Engineer: The target is an ADF-H domain-containing protein from Pichiaceae: MEAQIYNIDSNTYEIKFEESEYPIDSINSLIEELPDNSPRFIILSYPFESKDGRKVNPLIFIYWRPSTSKQDNKMLFAGCLDLFKDQVSASKFIEIVDEEEFEDLVDQIMQ

The starting binder is an antibody Fv: VH: EVQLQQSGAELVRPGALVKLSCKASGFTFPKYATHWVKQRPEQGLEWIGWILPGIGSSIYDPRFRGKASITADTSSNTAYLQLSSLTSEDAAVYYCATQGLEDDDIFFYWGQGTTLTVSA VL: DIQMTQSPSSLFASLGGKVTITCKASQDIYNDLAWFQHKPGKGPRLLIHYASTLEPGIPSRFSGSGSGRDYSFSISNLEPEDIATYYCLQMDTLYTFGGGTKLEIK

Where do they meet?

Analyst: All structures and outcomes here are computed predictions, not assay measurements. Numbering is sequential along each chain; binder residues carry VH or VL, and the rest are the target's. VH covers a largely nonpolar helical patch at M75, A78, G79 and C80, plus strand residue Y13, while its CDR-H3 loop meets K70 and D72. VL faces the polar R65, S67, Q71 and K74.

Engineer: The first trial is VH L52->F + VH I59->V, in CDR-H2. The leucine grazes M75, L76 and G79, and the isoleucine grazes A78. Does this reduce affinity?

Analyst: No, predicted affinity seems steady. VH F52 rests against M75 and L76, while VH V59 stays peripheral. VH A33 and VH S57 lose packing, which may offset that gain. The starting design remains the reference, meaning the best so far, on which each trial builds.

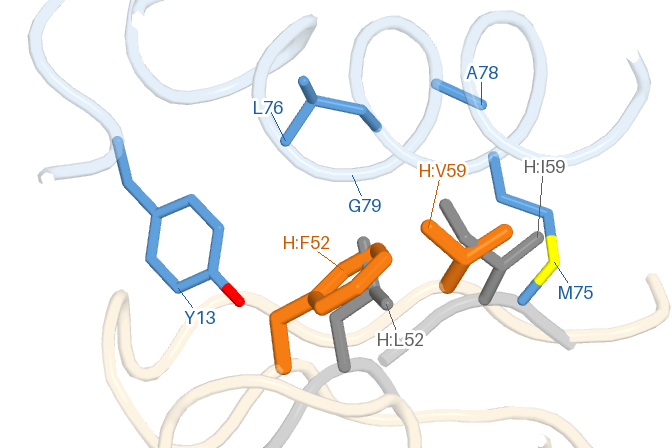
VH L52->F + VH I59->V near Y13, M75, L76, A78 and G79, with old side chains gray, new ones orange and target residues blue. Here and below, any dashes link polar atoms that lie close in one sampled model; only those that persist from model to model count as bonds in the text.

Engineer: VH I55, in CDR-H2, lies against Y13 and C80. How does VH I55->L alter the interaction?

Analyst: The predicted interaction is enhanced, and this becomes the reference. Leucine keeps both contacts and adds G79. It is the same size but branches farther from the backbone, which probably fits the surface that glycine leaves exposed.

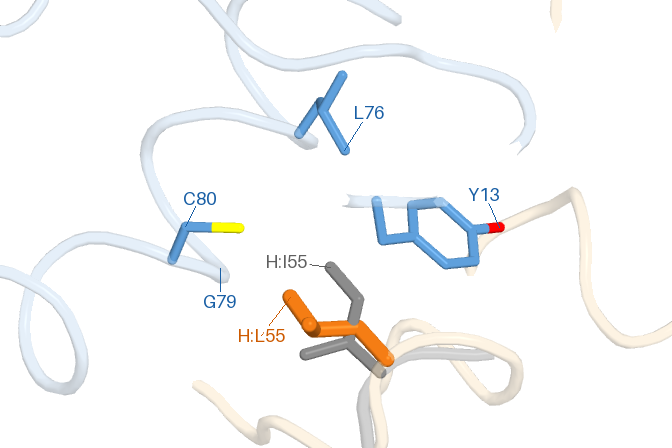
VH I55->L with target Y13, L76, G79 and C80.

Engineer: VH Q99 in CDR-H3 contacts M75, and VL Y30 in CDR-L1 contacts S67. Does VH Q99->V + VL Y30->Q retain, exceed or fall short of the reference's binding?

Analyst: It is predicted to fall far short, with no reliable placement on the target. Shortening one side chain and removing the other's ring may cost packing on both chains, but their effects cannot be separated.

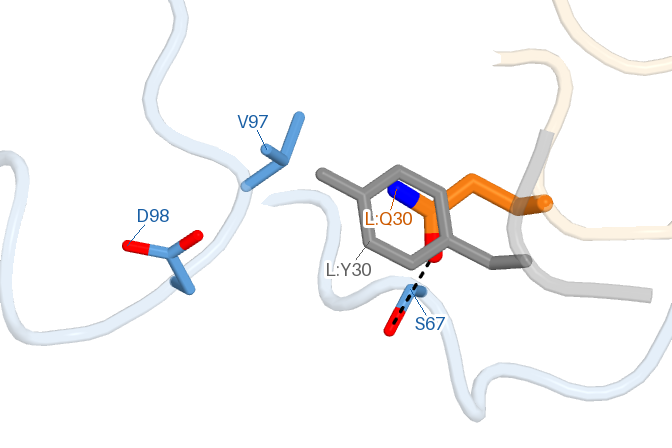
VL Y30->Q with target S67, V97 and D98.

Engineer: VH K31, in CDR-H1, only brushes Y13. Does VH K31->R lower affinity?

Analyst: No, modelled affinity seems unchanged, and the reference stays. Arginine hydrogen-bonds to N11, but that may do little more than replace a bond to water.

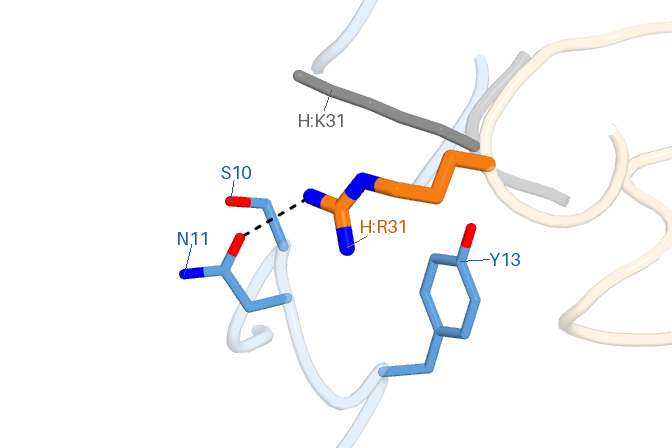
VH K31->R with target S10, N11 and Y13.

Engineer: The backbone of VH P30 hydrogen-bonds to Y13, and VH D104 forms a salt bridge with K70. What does VH P30->K + VH D104->Q do to the interaction?

Analyst: It leaves the computed interaction essentially unaltered and is not kept. The backbone bond survives the change of side chain. VH Q104 has no lasting contact, suggesting that the K70 bridge is dispensable here.

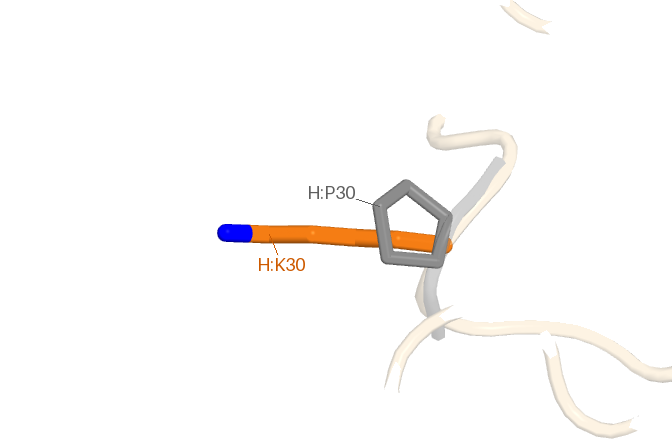
VH P30->K, with no target residue close enough to draw.

Engineer: VH L52 now rests on L76. VL D92, in CDR-L3, pairs with R65 and K74 and also bonds to R65 through its backbone. How does VH L52->F + VL D92->A compare with the reference?

Analyst: Its predicted binding falls far short, and no dependable complex emerges. VH F52 is tolerated in the first trial, so I suspect the loss of negative charge beside two positive residues, though that is not isolated.

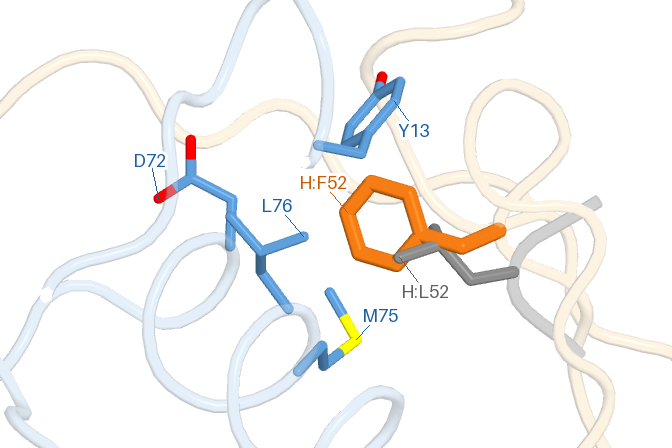
VH L52->F with target Y13, D72, M75 and L76.

Engineer: VH S57 sits against G79 and hydrogen-bonds to its backbone, while VL D32 forms a salt bridge with K74. Does VH S57->K + VL D32->R reduce affinity?

Analyst: Yes, predicted affinity drops sharply, and the binder's position becomes uncertain. Lysine may crowd G79, and arginine may repel K74; either could be responsible.

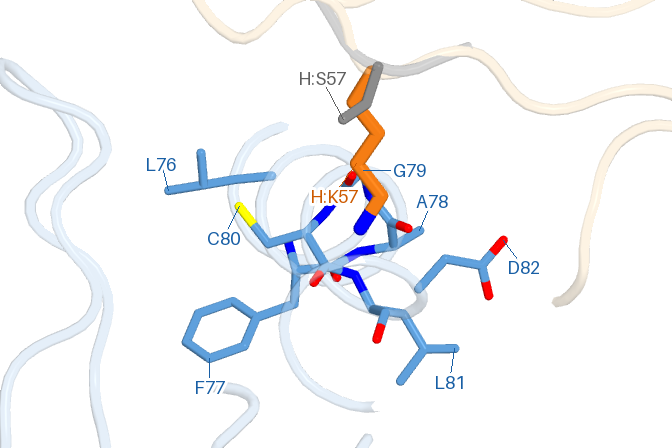
VH S57->K laid onto the earlier design's pose, with target residues L76 through D82.

Engineer: How does VL D32->E, at that same partner of K74, alter the interaction?

Analyst: The modelled interaction is about the same, so aspartate stays. Glutamate preserves the salt bridge, suggesting that charge matters more than exact length here.

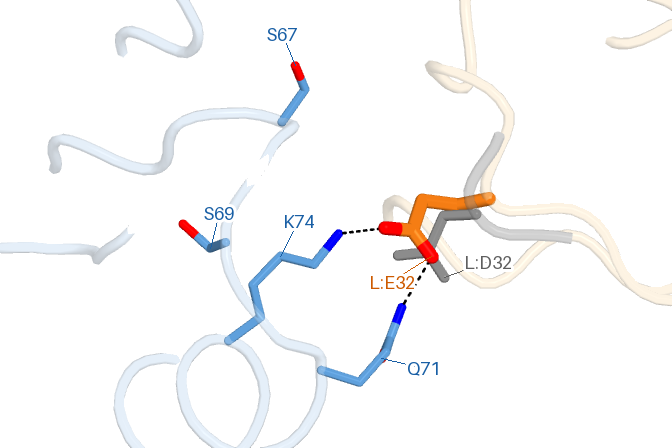
VL D32->E with target S67, S69, Q71 and K74.

Engineer: VH L55 covers Y13, G79 and C80. Does VH L55->F match, exceed or fall short of the reference?

Analyst: It falls short in predicted binding. Phenylalanine keeps Y13 and C80 and reaches L83 but gives up G79, while VH L101 loses K70. The rigid ring probably fits less well than leucine, despite offering more nonpolar surface.

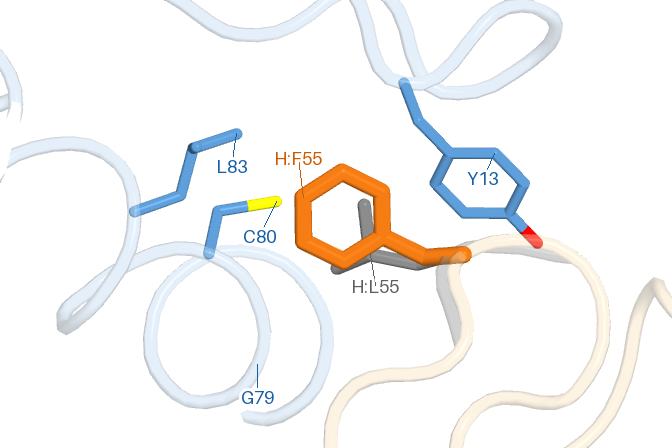
VH L55->F with target Y13, G79, C80 and L83.

Engineer: VH K31 still skims Y13, and VH G100 in CDR-H3 has no consistent target contact. Does VH K31->R + VH G100->I reduce affinity?

Analyst: No, predicted affinity seems to increase, and both replacements enter the reference. VH R31 hydrogen-bonds to the backbone of S10, while VH I100 finds no steady partner. Arginine alone is neutral, so isoleucine appears to contribute, alone or with it. The contacts do not show how; replacing a flexible glycine might steady the loop.

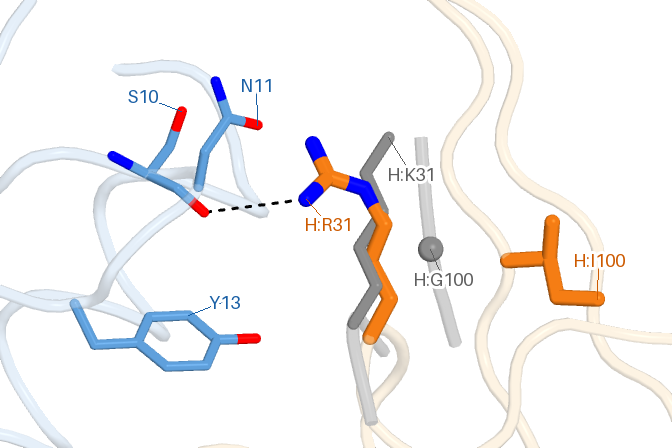
VH K31->R + VH G100->I with target S10, N11 and Y13.

Engineer: VH Y32 in CDR-H1 makes no lasting contact, and VH L101 in CDR-H3 now lies against Q71 and D72. How does VH Y32->H + VH L101->N change the interaction?

Analyst: The predicted interaction is greatly enhanced, making this the reference. VH N101 keeps both contacts and adds a hydrogen bond to D72, while VH H32 has no steady partner. VH R31 settles against N11 and Y13 and bonds to the N11 backbone, although VH A33, VH W50 and VH S57 lose some packing. An amide plausibly suits the polar Q71 and D72 better than leucine, but the credit belongs to the pair.

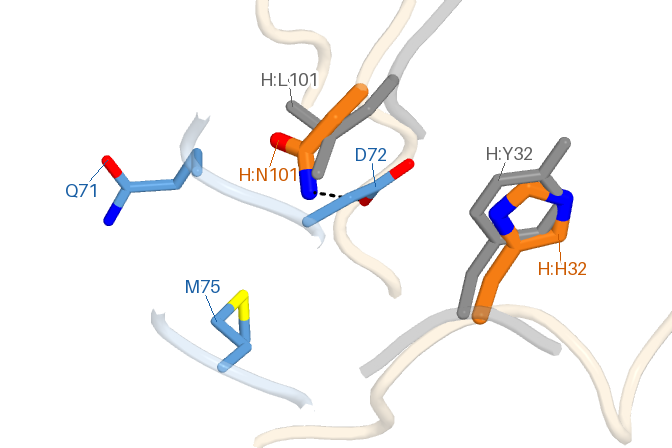
VH Y32->H + VH L101->N with target Q71, D72 and M75.

Engineer: Neither VH F107 in CDR-H3 nor VL I29 in CDR-L1 consistently touches the target. Where does VH F107->Y + VL I29->V stand against the reference?

Analyst: It retains about the same computed binding and is not carried forward. Neither new residue engages the target, which probably explains the tolerance, though VH R31 loses its packing against N11.

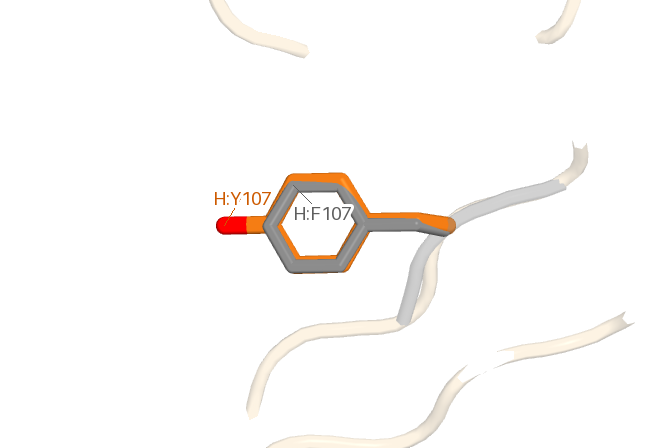
VH F107->Y, with no target residue near enough to show.

Engineer: VH L55 contacts Y13, G79 and C80, and VL D92 bridges R65 and K74. Does VH L55->V + VL D92->A weaken affinity?

Analyst: Yes, affinity is expected to decrease. Valine no longer reaches G79, and alanine loses both salt bridges and the backbone bond, merely grazing R65. VL M91 also loses its backbone bond to Q71. Extra packing by VH W50 and VH L52 apparently cannot compensate, and either replacement could contribute.

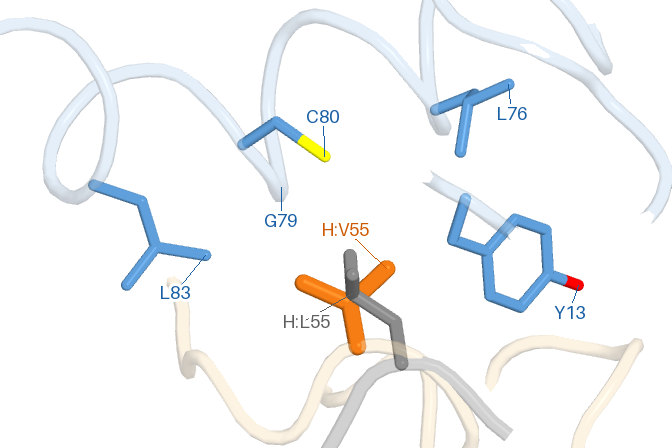
VH L55->V with target Y13, L76, G79, C80 and L83.

Engineer: VH I59 now rests on G79, and VL Y95 in CDR-L3 hydrogen-bonds to Q71. How does VH I59->F + VL Y95->T affect the interaction?

Analyst: The modelled interaction is greatly diminished. Phenylalanine covers A78 and G79, but threonine loses Q71, as does VH I106. VH R31 and VH L52 also lose packing against Y13. Threonine is probably too short to do tyrosine's job, though the new ring could also shift the interface.

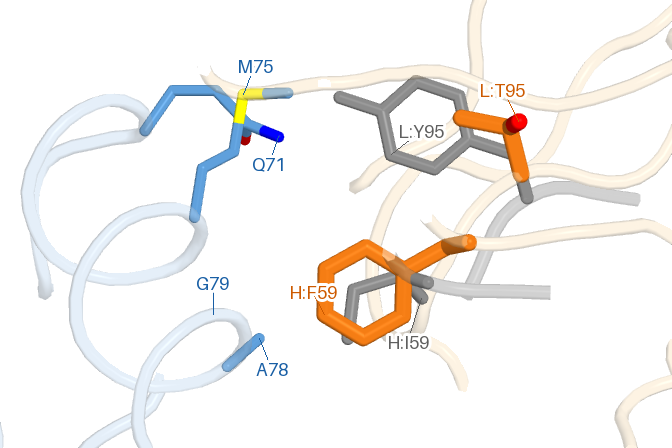
VH I59->F + VL Y95->T with target Q71, M75, A78 and G79.

Engineer: VH N101 touches Q71 and D72 and hydrogen-bonds to the latter. Does VH N101->D retain, exceed or fall short of the reference's binding?

Analyst: It is predicted to fall short. Aspartate keeps the packing and bonds to the backbone of D72, but puts a negative charge beside that acidic side chain. With shape nearly unchanged, repulsion is the likely cause.

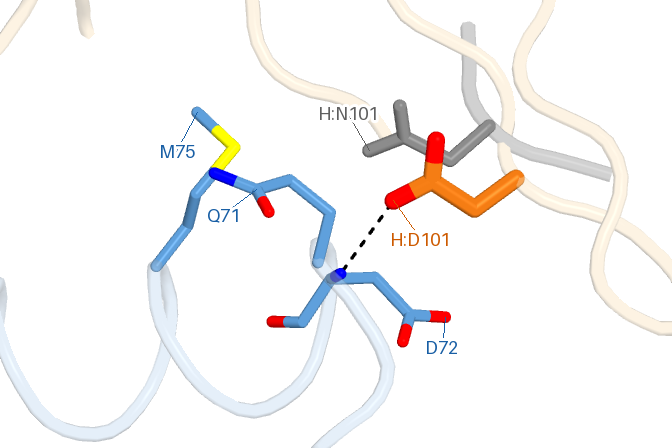
VH N101->D with target Q71, D72 and M75.

Engineer: VH L55 lies across Y13, G79 and C80, and VH Q99 meets M75. Does VH L55->M + VH Q99->L reduce affinity?

Analyst: Yes, computed affinity decreases steeply. Methionine keeps the same partners, but VH L99 meets Q71 instead of M75, and VH R31 loses its bonds to the S10 and N11 backbone. Both trials replacing VH Q99 fare badly, which suggests that glutamine matters, although neither isolates it.

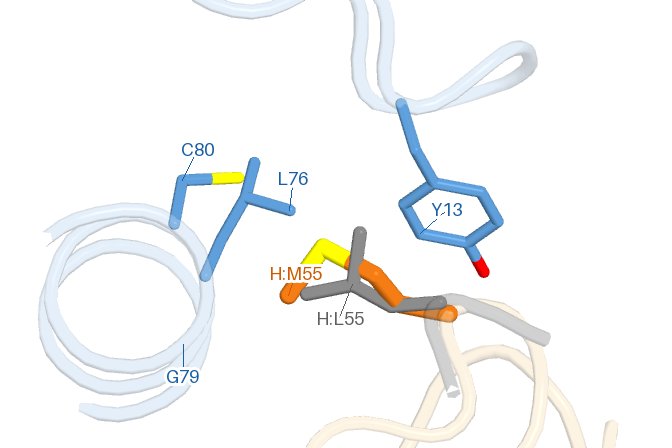
VH L55->M with target Y13, L76, G79 and C80.

Engineer: With VH L55 on that same patch and VL Y95 bonded to Q71, how does VH L55->V + VL Y95->R alter the interaction?

Analyst: The predicted interaction is much diminished. Valine again loses G79. Arginine still bonds to Q71, but VH N101 loses its packing there, and VH L52 leaves Y13. A hydrogen bond alone may not replace tyrosine's ring, and positive charge may be unwelcome on the face bearing R65 and K74. Valine's share remains unresolved.

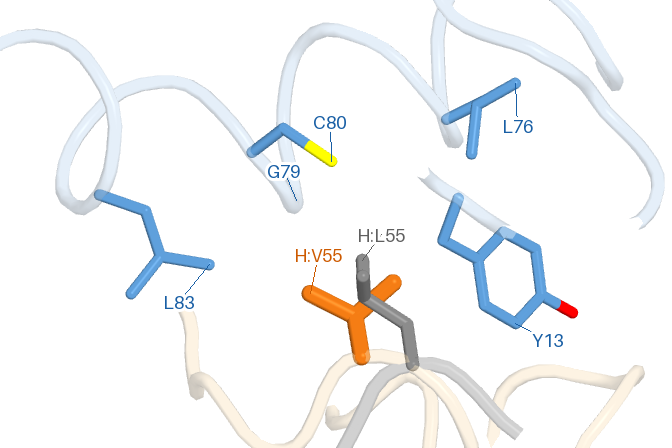
VH L55->V with target Y13, L76, G79, C80 and L83.

Engineer: Which design comes out best overall?

Analyst: The one carrying VH K31->R + VH Y32->H + VH I55->L + VH G100->I + VH L101->N, with VL unchanged. It is predicted to bind far better than the start, with a confidently modelled interface.

Its sequence is: VH: EVQLQQSGAELVRPGALVKLSCKASGFTFPRHATHWVKQRPEQGLEWIGWILPGLGSSIYDPRFRGKASITADTSSNTAYLQLSSLTSEDAAVYYCATQINEDDDIFFYWGQGTTLTVSA VL: DIQMTQSPSSLFASLGGKVTITCKASQDIYNDLAWFQHKPGKGPRLLIHYASTLEPGIPSRFSGSGSGRDYSFSISNLEPEDIATYYCLQMDTLYTFGGGTKLEIK

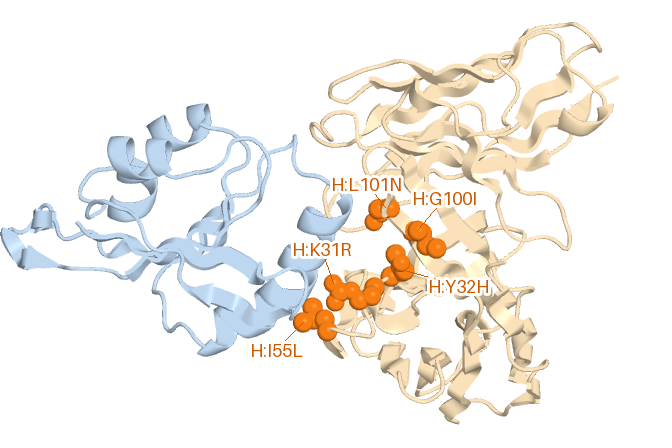
The whole final complex, with the target pale blue, the binder pale orange and side chains that differ from the start as orange spheres.

Engineer: What does this target want from a binder?

Analyst: The predictions favor leucine at VH 55 against Y13, G79 and C80, with the small VH S57 bonding to the G79 backbone and VH W50 and VH Q99 against M75. Beside D72 they favor a neutral amide at VH 101. VH R31 reaches the S10 and N11 backbone in the company of VH H32 and VH I100, whose roles remain unexplained. On VL, they favor acidic side chains at 32 and 92 facing K74 and R65, and tyrosines at 30 and 95 against S67 and Q71, though much of this evidence comes from paired replacements.

They argue most directly against phenylalanine at VH 55 and negative charge at VH 101. Less certainly, they advise against removing or reversing the VL acids, replacing those tyrosines, putting a long charged side chain at VH 57, or making VH 99 aliphatic.